# A nanobody against deoxynucleotide monophosphate kinase

The nanobody covered a largely helical surface of deoxynucleotide monophosphate kinase, where exposed hydrophobic side chains lay near an acidic stretch of helix, the edge of a strand and a proline-bearing loop. The structures and binding effects here came from model predictions, so experiments might show something different.

Target sequence: MKQILIGLSGRARTGKTTAANHLANVHGLQAYAFADPLRDGLMQIFNLSPCDFDDARKEQPIDWLGRSPRELMQSLGTEWGRDMVHPELWLLLAEQNLEFLAQAYDTATGFVISDLRFENEADFVRKRGGIVLHILRSDAAEVNPHVSESGIGIQDNDLVLHNNGSLDDLFDQIDEHFTALTARSRINAA

Starting binder sequence: EVQLVESGGGLVQAGGSLRLFCAASGFTSDYFISAWLRQAPGKRREWVATIYYGGRTYYADSVKDRFTISRDNAKNTVSLQMNSLKPEDTAIYFCARSLFIASAIHDGTYAYWGQGTQVTVSS

Predicted complex (target, then binder):
């Protein structure tokens, strides 16, 4: 992949979606989530809408079913997808989908994967010349500098953002790292 | 070259109707989901309606039962029929295409965008 690839790692509510949106809106990256095909499938199966996956609604039980969209994602994504179909199911789909998008979206600067949760997902990014960006909350009682809050190990070429609660500070860190990455990419391509 | 071009915008009285069109060209695949989004003055862009390649449609609560998204595959166009228009519907309307839309209703989901067409609803 000749385009920039960034993977975002961090625990829930650390600002991964906010960071992905900033990279997309300000730096022209195309967002992708490993769960994208899963959420679209759930919409088709259970007659859900995109709004059902909003932060406020995805935890709420669906009235006619008694299960939340988050519970359905866990069941279909992990218990069926990873455990029964293929341990790397969502990675195999991502490879096909990102390759399709890279060819179809020829003006994109690159991609940001917004939902890294497992080591093999981080490895997916690194093996393709991408950069893993770990988002850590500064208000955590104790933070291991070699392990992200999601449990993904921080490796030498990975980058770290510190979310202290300020969006401006988070965005400034993203912009600084992105500028450094684009400078490296131009030198390496020359 | 890949392009999305909106048309059909204009000025209309409250309670009236308008139909927007989005013409697509240069796409090598029909495996994209088409959507309409809108941006009112001083506000963030918001999702309006989506149509899947299989024909299933989805709508924001604010436009449900008033707006209808449809597709003509032979002409490679997507349209938005807007009925019972309100002044609050005044916005620039954009068509967009994406592989997926369920992750979030935000700009980063859509791979391709049109330039927008203005809809103004007078009281």

Residues are numbered sequentially along each chain, without an antibody numbering scheme. The binder's third variable loop, CDR3, supplied most of the starting interface, supported by CDR1, CDR2 and the framework. Each design was built on and compared with the best so far, called the parent.

Design 1. Versus the parent, the variant with Tyr52Asn in CDR2 and Phe100Met in CDR3 was predicted to be the weaker binder. Tyr52 had hydrogen-bonded to target Asp40 and leaned on Gln44, while binder Phe100 had nestled among target Tyr32, Asp36, Pro37, Asp40 and Asn97. Losing either ring may have loosened the fit, but the variant could not be placed reliably. Neither swap was kept.

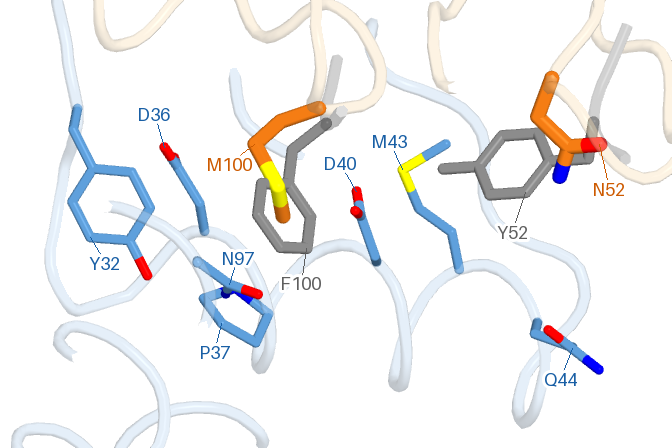
Phe100Met and Tyr52Asn near target Tyr32, Asp40 and Gln44, with old side chains gray, new ones orange and target residues blue. Only one of the repeated predictions is pictured each time, with dashes for its possible hydrogen bonds; the text follows the consensus of the predictions, so the two can differ.

Design 2. With Ala102Met and Ser103Gly in CDR3, the complex was expected to form less readily, and the parent stayed. Ala102 had touched target Arg39 and made a backbone hydrogen bond to Asp40; Ser103 had bonded to target Asp36. Methionine might crowd this helix and glycine lacks the hydroxyl, though the new arrangement was too uncertain to confirm either cause.

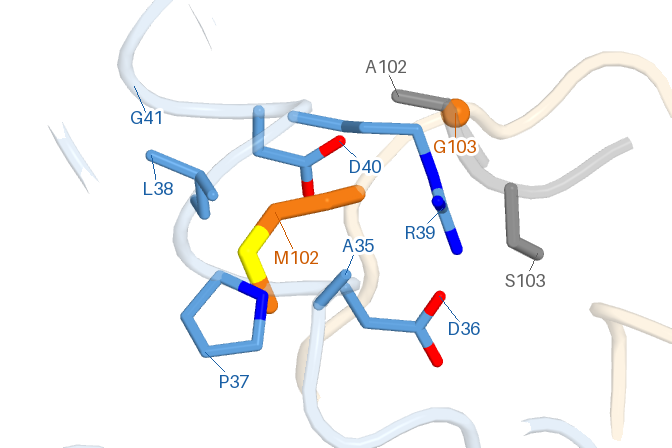
Ala102Met and Ser103Gly laid onto the parent's pose, beside target Asp36, Arg39 and Asp40.

Design 3. Predicted affinity with Ile101Phe and Gly108Phe declined from the parent's, and both CDR3 swaps were dropped. Ile101 had rested on target Pro50, and Gly108 had paired backbone to backbone with Ala31 in the target's strand. No trustworthy structure emerged, so crowding by the added rings remained a guess.

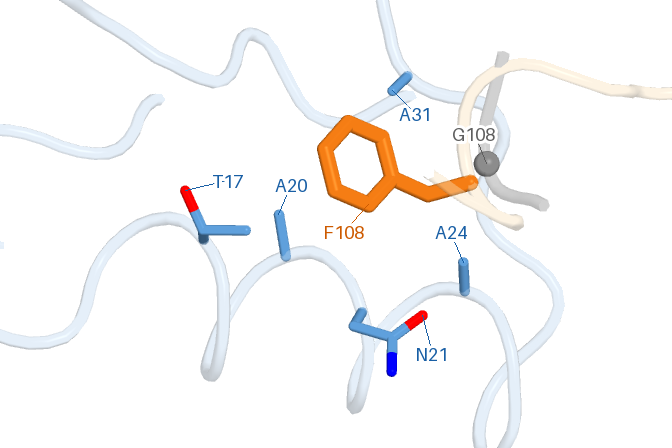
Gly108Phe near target Ala20, Asn21, Ala24 and Ala31.

Design 4. The His106Trp and Thr109Ser variant, set against the parent, was modelled to bind about the same. In CDR3, His106 had hydrogen-bonded to target Asn21, whereas tryptophan lay against target Thr17 and Ser114. Ser109 only grazed the strand, losing the backbone bond to target Gln30. A gain may have offset a loss, or neither mattered much. The parent remained.

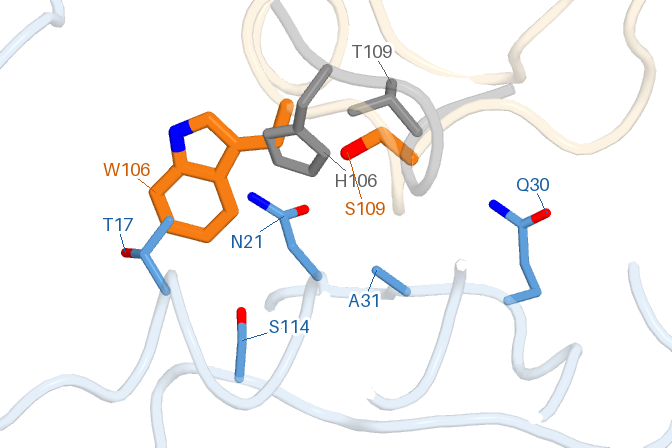
His106Trp and Thr109Ser with target Thr17, Asn21, Gln30 and Ser114.

Design 5. The variant with Arg56Gln and Tyr58Arg in CDR2 was computed to be a weaker binder than the parent and was set aside. Arg56 had bonded to the backbone of target Gln44. Tyr58 had also bonded to that residue while covering target Met43, Ser49 and Pro50. A flexible, charged arginine plausibly suited this patch less than a flat ring, although its position was unresolved.

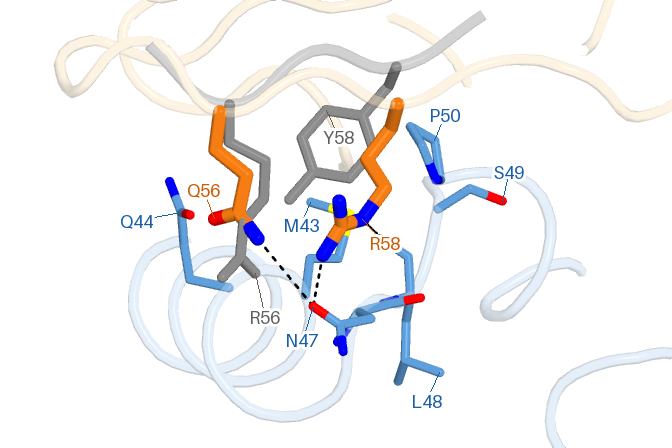
Tyr58Arg and Arg56Gln near target Met43, Gln44 and Pro50.

Design 6. After Arg56Ser and Leu99Val, the complex was predicted to form less readily, so neither was retained. Leu99 in CDR3 had fitted against target Asn97, Phe100 and Leu101. Valine might fall short of that helix, just as serine might miss arginine's bond to target Gln44, but there was no dependable pose to check.

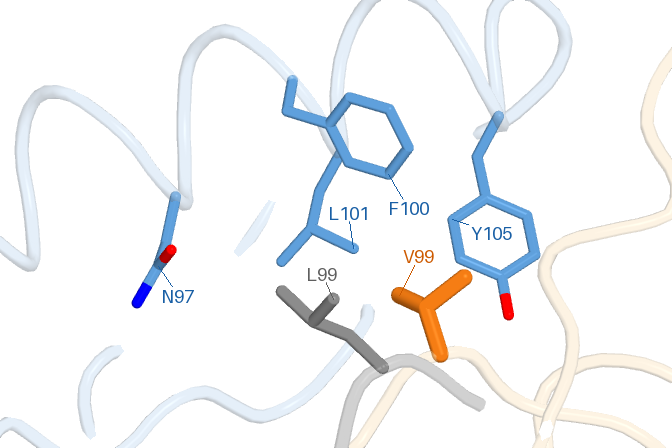
Leu99Val beside target Asn97, Phe100 and Leu101.

Design 7. Computed affinity with His106Phe and Tyr112Ile improved on the parent's, and this became the new parent. Phe106 exchanged histidine's hydrogen bond for packing across target Thr17, Ala20 and Asn21. Ile112, at the end of CDR3, still touched target Tyr105 but lost tyrosine's bonds to the backbone of target Ala104 and Tyr105. Binder Tyr58 also left target Met43. The broader packing at 106 may have outweighed these losses, though neither swap was tested alone.

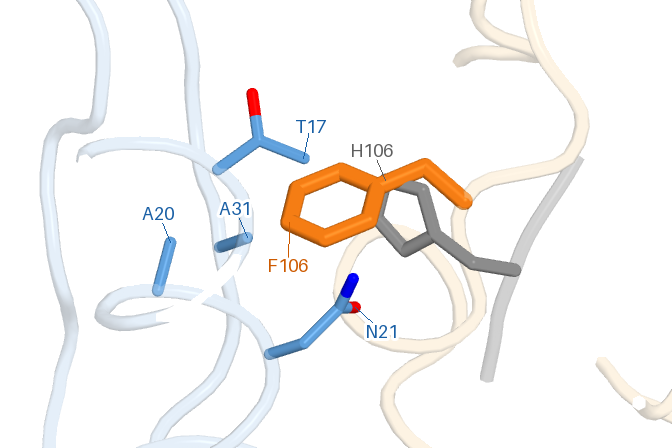
His106Phe with target Thr17, Ala20 and Asn21.

Design 8. Set against this parent, the Leu99Phe and Ser103Gly variant was modelled to bind more weakly and was discarded. Phe99 kept target Leu101 and reached Tyr105, but left Asn97 and Phe100. Ser103, by then only brushing target Arg39, gave way to a glycine with no lasting contact. Although binder Tyr58 regained target Met43, the ring may have fitted worse than leucine, or glycine may have loosened the loop.

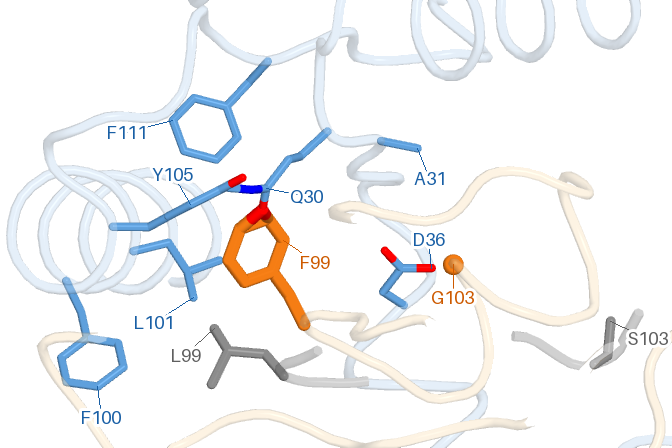
Leu99Phe and Ser103Gly with target Asp36, Phe100, Leu101 and Tyr105.

Design 9. Versus the parent, the Ser103Trp and Ala104Met variant was predicted to be a far weaker binder, and it went no further. Neither original CDR3 residue had much contact with the target, so lost contacts did not explain the result. The bulkier side chains perhaps lacked room or reshaped the loop; their placement was uncertain.

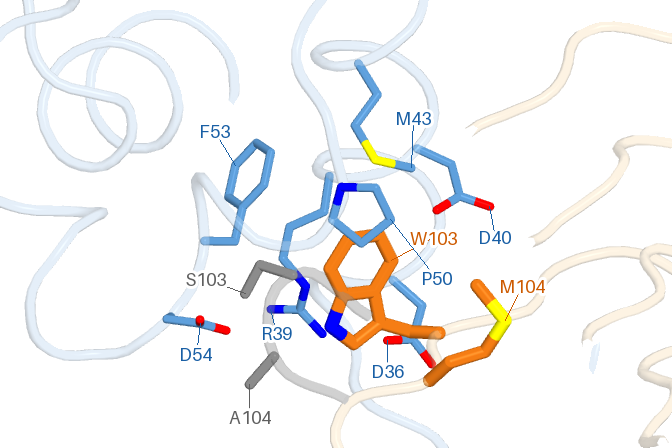
Ser103Trp and Ala104Met laid onto the parent's pose, near target Arg39, Pro50 and Phe53.

Design 10. With Tyr31Lys and Ile112Tyr, the complex was expected to form more readily, and both were carried forward. In CDR1, Lys31 settled against target Phe100, which tyrosine had only skimmed; lysine's long hydrocarbon stem can suit an aromatic face. Restored Tyr112 bonded to the backbone of target Ala104 while staying against Tyr105, and binder Phe106 gained target Ser114. Either swap could have supplied the benefit.

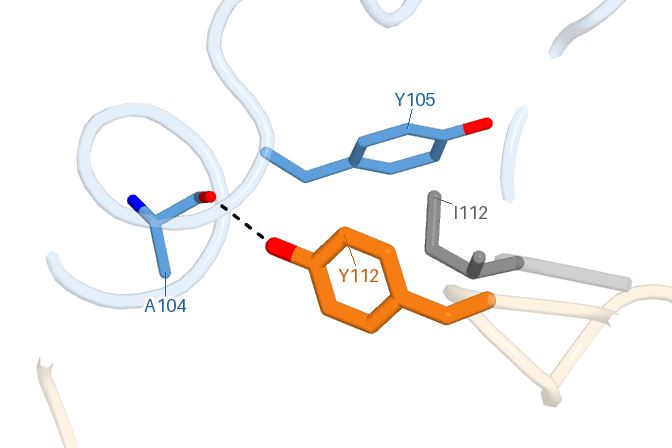
Ile112Tyr beside target Ala104 and Tyr105.

Design 11. Predicted affinity with Ser29Gly and Tyr58Thr fell far below the new parent's, and both were dropped. Position 29 in CDR1 lost target Phe100, and position 58 lost target Gln44, Ser49 and Pro50, presumably because the smaller residues could not reach. Framework Trp47 gained target Ser49, but other losses included the salt bridge from binder Asp61 to target Arg57.

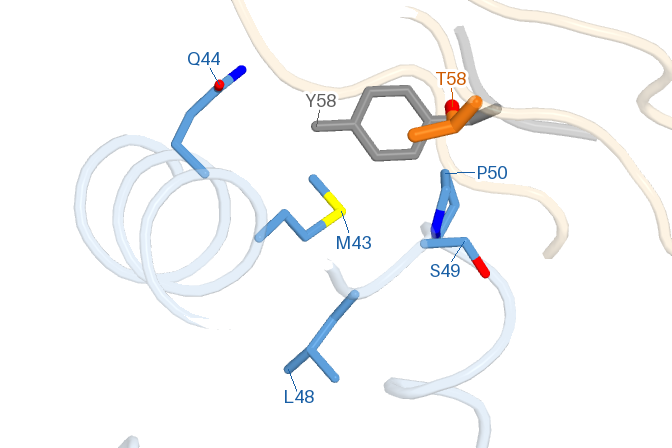
Tyr58Thr near target Gln44, Ser49 and Pro50.

Design 12. The Arg56Gln and Phe100Leu variant was modelled to bind far more weakly than the parent, which stayed. Arg56 had been bonding to target Asn47 and the backbone of Met43. Glutamine has less reach, and leucine offers less surface than the ring that lay between target Tyr32, Pro37 and Asn97. Either might have mattered, and the variant's contacts could not be established.

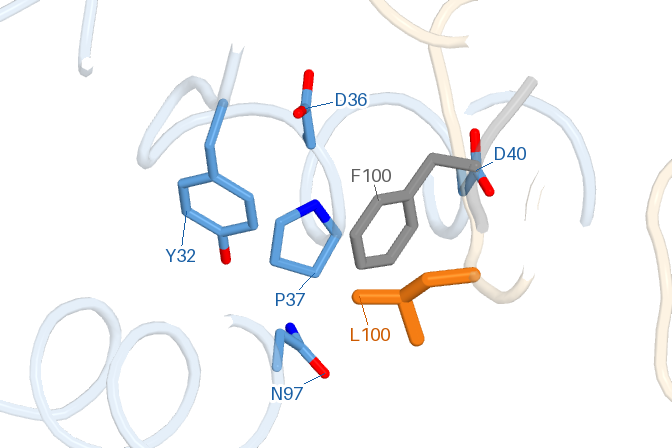
Phe100Leu laid onto the parent's pose, among target Tyr32, Pro37, Asp40 and Asn97.

Design 13. Versus the parent, the Arg56Tyr and Gly108Arg variant was computed to be the weaker binder and was not kept. Arg108 preserved the backbone bond to target Ala31 and added packing there and on Ala20. However, Tyr56 held none of arginine's contacts, and binder Phe106 left target Thr17 and Ser114. Those losses may have outweighed the gains.

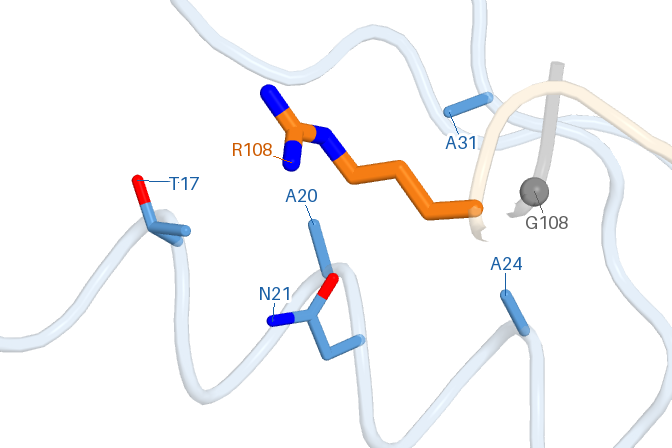
Gly108Arg near target Thr17, Ala20 and Ala31.

Design 14. After Phe32Thr and Phe106Asp, the complex was predicted to form far less readily, leaving the parent in place. Phe32 in CDR1 had covered target Phe100, Leu101 and Ala104, and binder Phe106 had met target Thr17 and Ser114. Small polar replacements probably sacrificed this packing, and aspartate is costly to bury, though no reliable structure showed it.

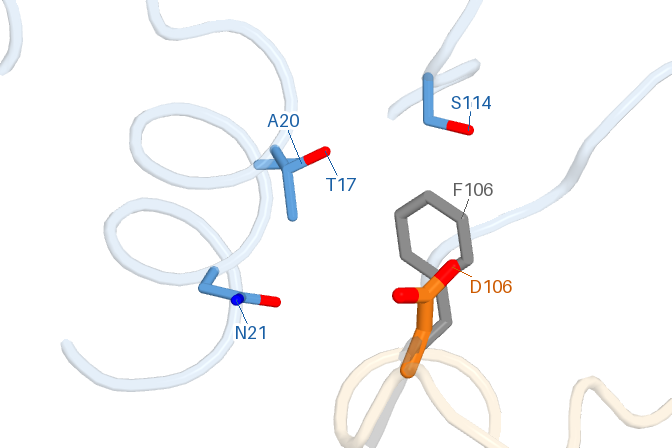
Phe106Asp with target Thr17, Asn21 and Ser114.

Design 15. Computed affinity with Phe100Arg and Ala111Gln declined steeply from the parent's, and both were rejected. Ala111 in CDR3 had sat against target Tyr105. Binder Phe100 had bordered target Asp36 and Asp40, which might seem to invite arginine, but also Tyr32 and Pro37. Shape may have mattered more than charge there, although the second swap and an unresolved pose left this open.

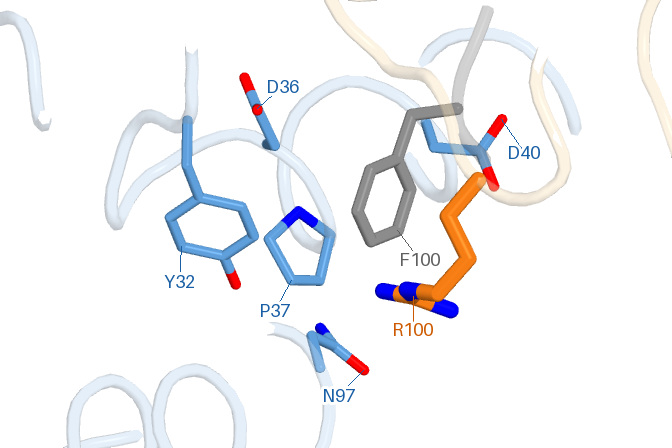
Phe100Arg among target Tyr32, Asp36, Pro37 and Asp40.

Design 16. Set against the parent, the Leu99Ser and Phe106His variant was modelled to bind far more weakly and was abandoned. Serine removed the hydrophobic bulk facing target Phe100 and Leu101, while histidine put a more polar ring where phenylalanine had met target Thr17 and Ser114. Poorer packing was a likely cause, but the new geometry was unclear.

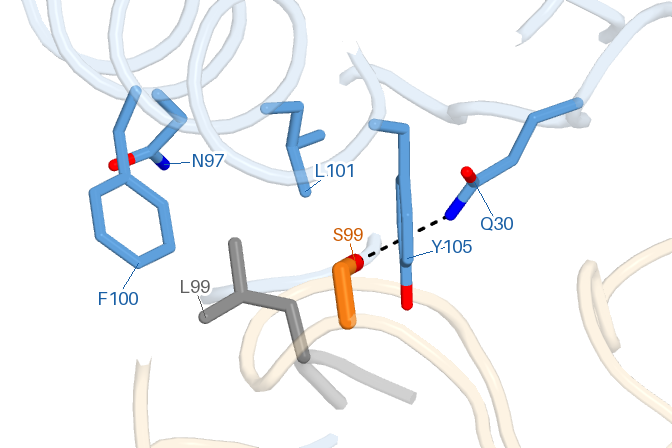
Leu99Ser beside target Asn97, Phe100 and Leu101.

Design 17. Versus the parent, the Tyr52Pro and Phe106Trp variant was predicted to be the stronger binder, and both swaps were kept. Pro52 gave up tyrosine's contact with target Gln44. Trp106 lay against target Arg39 and Phe53 instead of Thr17 and Ser114; an indole ring suits both cationic and aromatic neighbours. Binder Ala102 added packing on target Asp40 and Phe53, and Tyr58 regained target Met43, while Ile101 lost packing on target Asp40. Tryptophan had sat elsewhere in design 4 with no net predicted gain, so any benefit from it may have depended on the accompanying swaps.

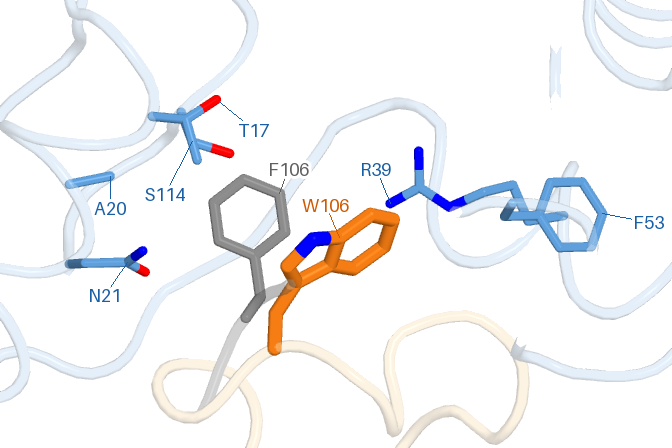
Phe106Trp with target Thr17, Arg39, Phe53 and Ser114.

Design 17 was the best overall, differing from the start by Tyr31Lys, Tyr52Pro and His106Trp. It was predicted to bind far better than the starting design, with moderate confidence in the modelled interface.

Final binder sequence: EVQLVESGGGLVQAGGSLRLFCAASGFTSDKFISAWLRQAPGKRREWVATIPYGGRTYYADSVKDRFTISRDNAKNTVSLQMNSLKPEDTAIYFCARSLFIASAIWDGTYAYWGQGTQVTVSS

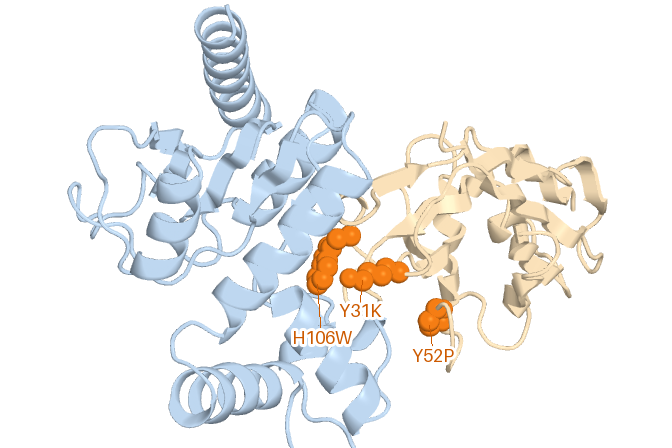
The final complex, with the target pale blue, the binder pale orange and the side chains that differ from the start as orange spheres.

For this target, the predictions favored a hydrophobic centre: binder Leu99 and Phe32 against target Phe100 and Leu101, and binder Phe100 beside target Tyr32 and Pro37. Around it, they favored a large hydrophobic aromatic at 106, a long hydrogen-bond donor in Arg56, and tyrosines at 58 and 112 that both packed and bonded. Backbone bonds from CDR3 to target Gln30, Ala31 and Asp40 completed the fit. They argued against replacing Leu99 or Phe100, shrinking the rings at 32 and 58, putting a charge at 106, or adding bulk at binder positions 102 to 104 and 108. Because the swaps came in pairs, each single-position preference remained an inference.